# Mutating an antibody Fv against an Alba-like protein

The target was the DNA/RNA-binding protein Alba-like domain-containing protein from Coccoidea.

Target sequence: MNNYTKGRCEEEVWQKKNLPIPNLPDDFTWMQVSGGSKIRNLLEAAWKEFNENPSIVWSASGLGLNKAITCAEMTKRKFGNLKQETVVCYREIKEYWDPKIEKLDQLVVIREVPAIHIYLSRE

Starting Fv, numbered sequentially along each chain: VH: QVQLVQSGAEVKKPGASVKVSCKASGYDFLLFSIGWFRQAPGQGLEWIGDIILILGIPNYNEIFKGKATMTADTSTNTAYMELSSLRSEDTAVYYCSRVLPYYIADYWGQGTLVTVSS VL: DIQMTQRPDSLSASVGDRVTMSCKSSQSLYNDDLGADLVTWYQQKPGQPPKLLIYWAYIRESGVPDRFSGSGSGTDFTFTISSLQPEDIATYYCQNSYSYRRTFGQGTKVEIK

All structures and binding changes were predicted by a model, not measured.

## 1. Heavy L100G + light L34Q + light Y55R

In the starting design, heavy L100 in CDR-H3 lay against target E73, light L34 in CDR-L1 against target I39, and the framework residue light Y55 against target M74. The mutations reduced predicted binding, so the start remained the running best. The variant could not be placed reliably, perhaps because three nonpolar surfaces had been removed or made polar.

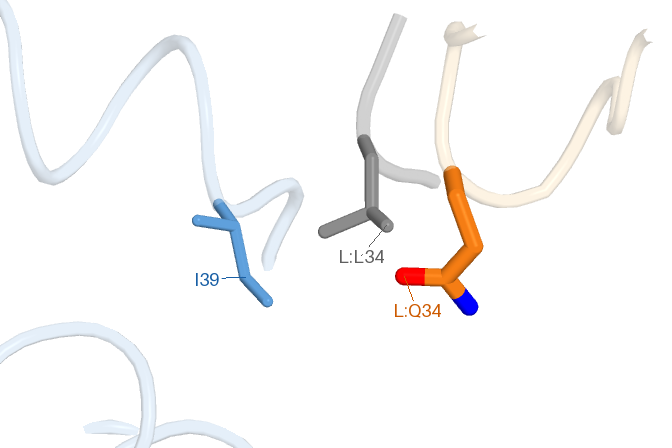
Light L34Q near target I39, overlaid on the earlier pose, with the old side chain gray, the new one orange and target residues blue. Here and below, any dashes link polar atoms that lie close in one sampled model; the text goes by what most predictions agree on, which may be fewer bonds.

## 2. Light L34Y + light G35E + light W56S

Light L34 touched target I39, light G35 grazed target R40, and light W56 in CDR-L2 covered target T70 and M74. This variant ranked worse and was dropped. Its pose was uncertain, but serine probably could not replace tryptophan's broad contact with the helix.

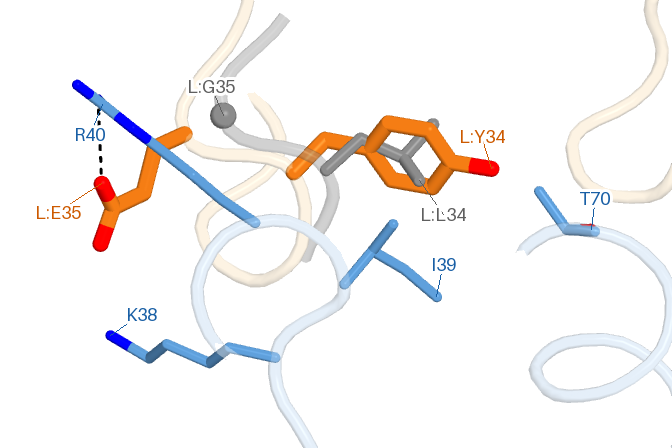
Light L34Y + light G35E with target K38, I39, R40 and T70.

## 3. Heavy L30R + heavy L100F + light N31S

Heavy L100 touched target E73, while heavy L30 in CDR-H1 and light N31 in CDR-L1 had no stable partner. Predicted binding improved, and the variant became the running best.

Heavy F100 spread across target T70, E73 and M74, heavy R30 reached target V88, and light S31 stayed unengaged. Light D32 gained a salt bridge to target R40 and light D33 a hydrogen bond to the target I39 backbone, although heavy R98 lost its bridge to target E73. The larger ring may have covered the helix better, but its effect was not isolated.

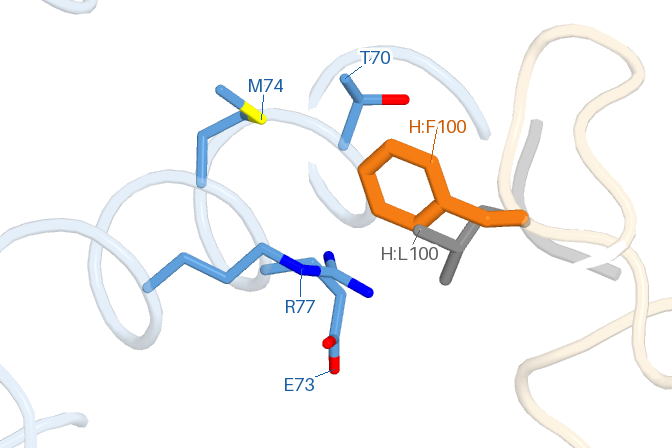
Heavy L100F with target T70, E73, M74 and R77.

## 4. Heavy P58I + heavy F100L + light L34I

Heavy P58 in CDR-H2 had no lasting contact, heavy F100 spanned target T70, E73 and M74, and light L34 met target I39. Predicted binding was essentially unchanged, and the running best stood. Heavy I58 remained free, light I34 still met target I39, and heavy L100 kept only target E73. The restored salt bridge from heavy R98 to target E73 may have offset the lost packing.

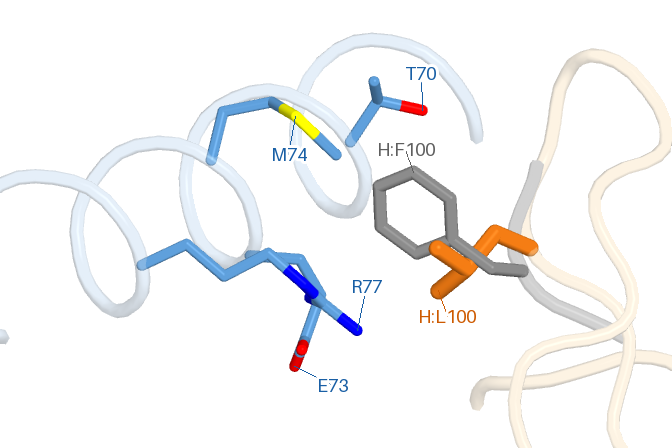
Heavy F100L with target T70, E73, M74 and R77.

## 5. Heavy R98G + light D33I + light L34G

Heavy R98 in CDR-H3 sat near the like-charged target R77. Light D33 formed a salt bridge with target K67 and hydrogen-bonded to the backbone of target I39, a residue light L34 also touched. The combination was computed to be strongly unfavorable and was discarded. No dependable pose emerged; losing the CDR-L1 interactions probably outweighed any relief of repulsion.

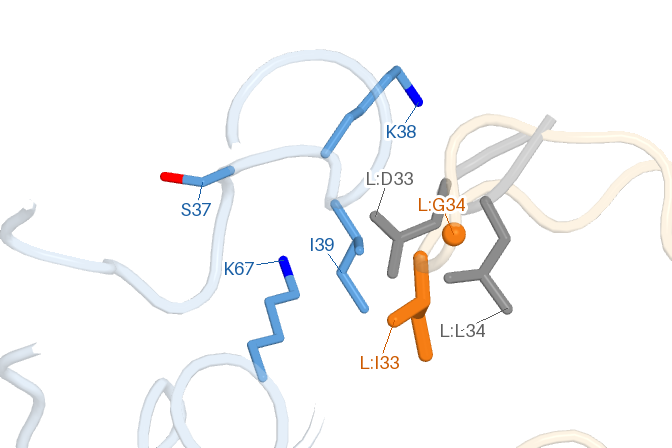
Light D33I + light L34G with target S37, K38, I39 and K67.

## 6. Heavy L31I + heavy F100L + light D33L

Heavy L31 in CDR-H1 rested on target strand residues T86 and I116, heavy F100 covered the helix around target E73, and light D33 held target I39 and K67. By the model, this variant was less likely to bind, and it was not kept. Its placement was unclear. Since heavy F100L had been tolerated in round 4, a likelier cause was light D33L, which removed the charge paired with target K67, though heavy L31I may have contributed.

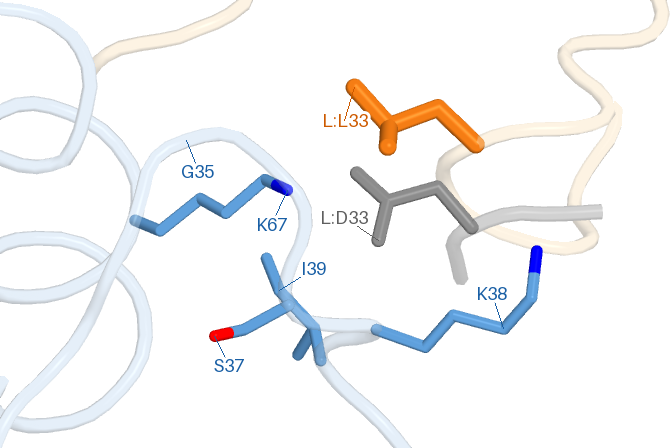
Light D33L with target S37, K38, I39 and K67.

## 7. Heavy I54P + light D33L + light L34A

Heavy I54 in CDR-H2 contacted target L65 and V88, light D33 paired with target K67, and both light D33 and L34 engaged target I39. Predicted binding fell sharply, leaving the running best in place. No pose was well defined. Proline may have distorted CDR-H2 while CDR-L1 lost both charge and bulk.

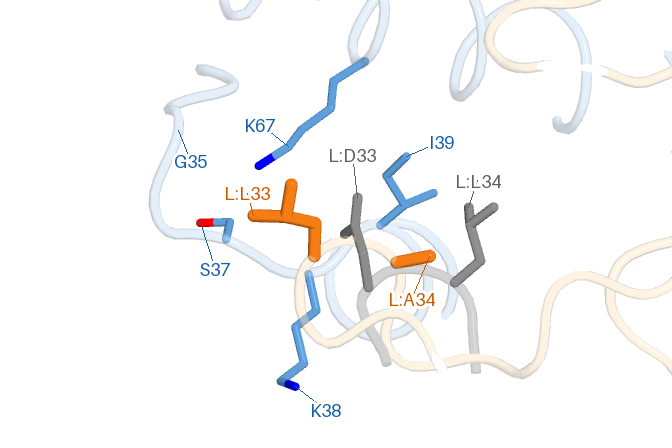
Light D33L + light L34A with target S37, K38, I39 and K67.

## 8. Heavy L31S + heavy F100M + light Y55F

Heavy L31 touched target T86 and I116, heavy F100 lay over target T70, E73 and M74, and light Y55 now only brushed target M74 and R77. The variant ranked worse and was set aside.

The pose shifted: heavy S31 had no stable partner, heavy M100 met target R77, and heavy I54 left target L65 and V88. Light F55 remained peripheral. A small polar serine plausibly loosened the hold on the target's strands.

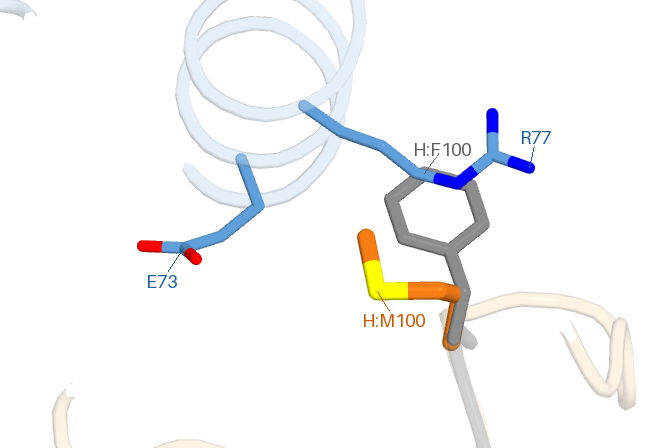
Heavy F100M near target E73 and R77, with the old binder overlaid on the new pose.

## 9. Heavy I54R + heavy Y102W + light Y55P

Heavy I54 sat on target L65 and V88, heavy Y102 in CDR-H3 met target I39, and light Y55 skimmed target M74 and R77. Predicted binding was reduced, and none of the mutations was retained. Without a trustworthy pose, possible causes included a charge on a hydrophobic patch, crowding by tryptophan and a proline straining the framework.

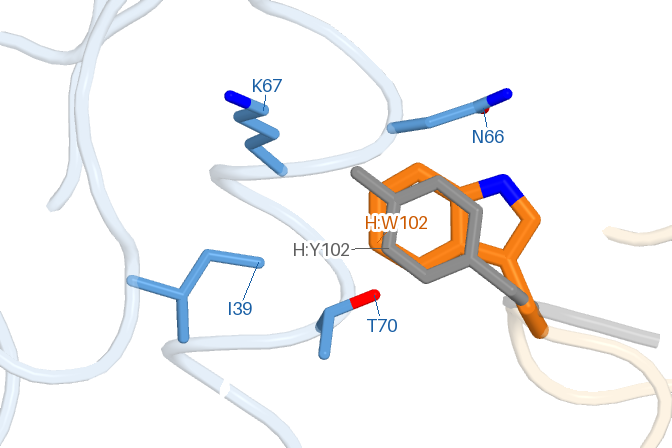
Heavy Y102W with target I39, N66, K67 and T70.

## 10. Heavy I54V + heavy P101I + light Y55N

Heavy I54 contacted target L65 and V88, heavy P101 in CDR-H3 touched target N66, and light Y55 bordered target M74 and R77. This set was computed to be unfavorable and was dropped. The model settled on no clear pose, so contacts could not explain the result; valine may have reached the hydrophobic patch less well.

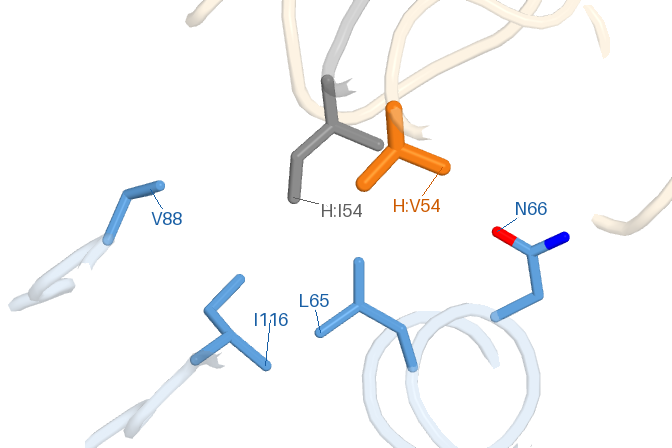
Heavy I54V with target L65, N66, V88 and I116.

## 11. Heavy F32Y + heavy F100E + light Y55W

Heavy F32 in CDR-H1 and heavy F100 both lay against target E73, the latter also reaching target T70 and M74, while light Y55 grazed target M74 and R77. The variant ranked far worse than the running best and was discarded. Its geometry was unresolved, but a glutamate beside target E73 would be expected to replace packing with repulsion.

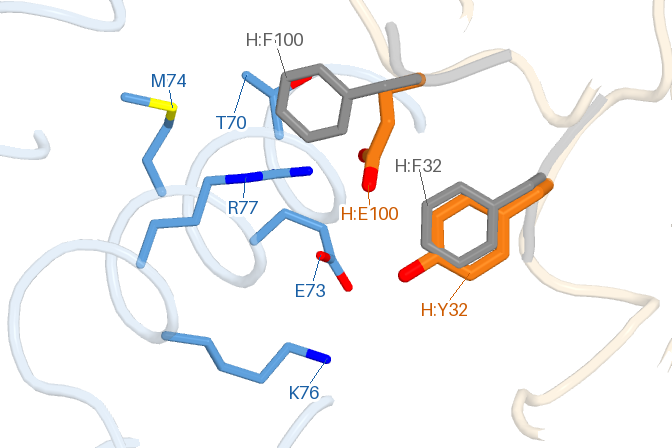
Heavy F100E + heavy F32Y near target T70, E73, M74 and R77, overlaid on the earlier pose.

## 12. Heavy P58T + light L34I + light I59K

Light L34 touched target I39; neither heavy P58 nor light I59 in CDR-L2 made a persistent contact. The model rated this variant more likely to bind, making it the running best.

Light K59 reached target M74, light I34 kept target I39, and heavy T58 stayed free. Heavy R98 regained its bridge to target E73, and light D33 added packing against target I39. Lysine's long aliphatic stem may have extended the interface, although no mutation could be credited alone.

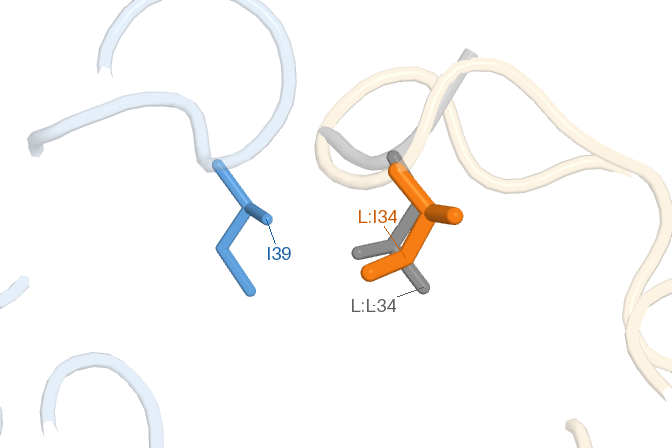
Light L34I with target I39.

## 13. Heavy D28I + heavy F100L + heavy A105G

Heavy D28 in CDR-H1 just reached target T86, heavy F100 covered target T70, E73 and M74, and heavy A105 in CDR-H3 had no regular partner. The variant ranked about level and was not adopted. Heavy I28 settled against target T86 and heavy G105 stayed free, but heavy L100 retained only target E73, and light K59 lost target M74. Gains and losses may have cancelled.

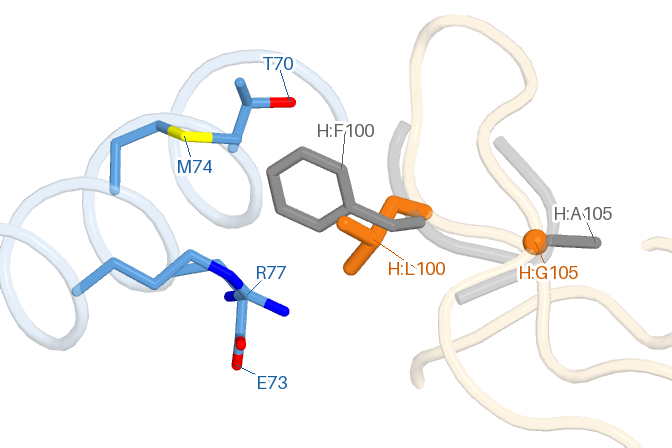
Heavy F100L + heavy A105G with target T70, E73, M74 and R77.

## 14. Heavy D28I + heavy P101G + light A36N

Heavy D28 grazed target T86, heavy P101 rested on target N66, and light A36 in CDR-L1 lacked a stable contact. Together the mutations were computed to be favorable, and all entered the running best.

Heavy I28 again met target T86, heavy G101 brushed target T70, and light N36 stayed unengaged. Heavy F100 exchanged target T70 for R77, while light W56 gained target T70 and heavy L31 gained target I69. Glycine's flexibility may have let the neighboring residues settle against the helix.

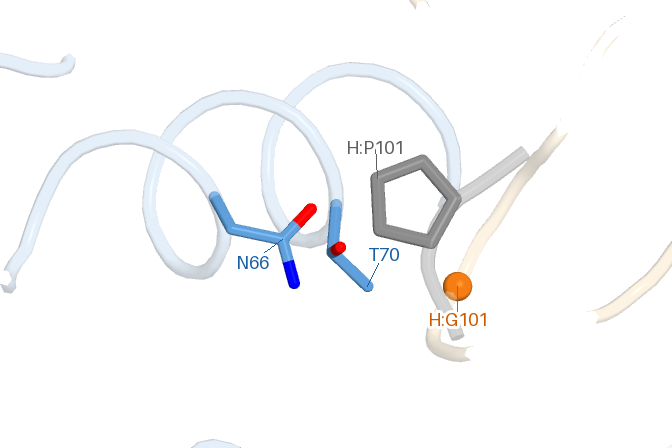
Heavy P101G with target N66 and T70.

## 15. Heavy R30I + heavy L55F + heavy I57K

Heavy R30 touched target V88. In CDR-H2, heavy L55 lightly contacted target L65 and P114, and heavy I57 had no steady partner. Predicted binding improved, and the mutations were kept.

Heavy F55 lay across target G62, L65 and P114, and heavy I54 also reached target P114, whereas heavy I30 and K57 made no lasting contact. The ring's fuller coverage of this nonpolar patch was the likeliest reason, though it was not tested alone.

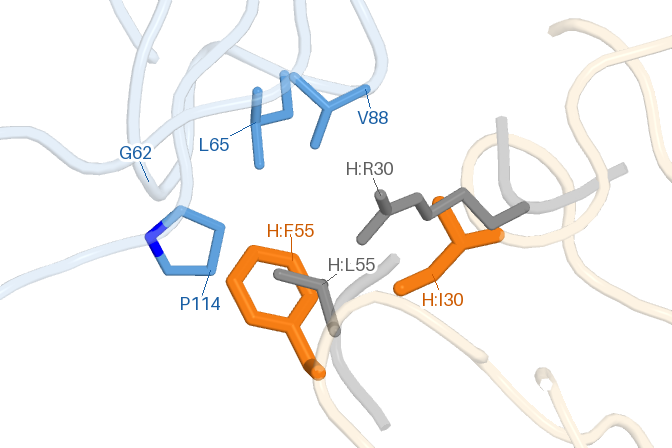
Heavy L55F + heavy R30I with target G62, L65, V88 and P114.

## What the predictions favored

The best design overall combined the mutations of rounds 3, 12, 14 and 15. It ranked far better than the start, with a confidently predicted interface.

Final sequence: VH: QVQLVQSGAEVKKPGASVKVSCKASGYIFILFSIGWFRQAPGQGLEWIGDIILIFGKTNYNEIFKGKATMTADTSTNTAYMELSSLRSEDTAVYYCSRVFGYYIADYWGQGTLVTVSS VL: DIQMTQRPDSLSASVGDRVTMSCKSSQSLYSDDIGNDLVTWYQQKPGQPPKLLIYWAYKRESGVPDRFSGSGSGTDFTFTISSLQPEDIATYYCQNSYSYRRTFGQGTKVEIK

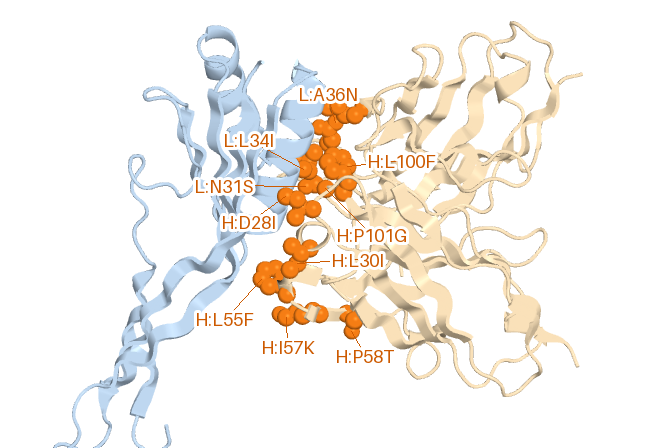
The final complex, with the target pale blue, the binder pale orange and side chains differing from the start as orange spheres.

The predictions favored hydrophobic coverage flanked by complementary charges. Aliphatic heavy I28, L31 and I54, with aromatic heavy F55, covered target L65, I69, T86, P114 and I116. The rings of heavy F32 and F100 and light Y55 and W56 lined the helix around target E73 and M74, although leucine was tolerated at heavy 100. Target I39 took heavy Y102 and a leucine or isoleucine at light 34.

Acidic side chains suited the basic edges: light D32 paired with target K38 and R40, light D33 with target K67, and heavy D106 and light E61 with target R77. Basic heavy R98 paired with target E73.

Because mutations always came in groups, the warnings remained inferences. The predictions disfavored sets that made light D33 hydrophobic, put an acid at heavy 100, or placed small or polar residues at heavy 31, light 34 or light 56. Every set that replaced heavy I54 or light Y55 also ranked worse.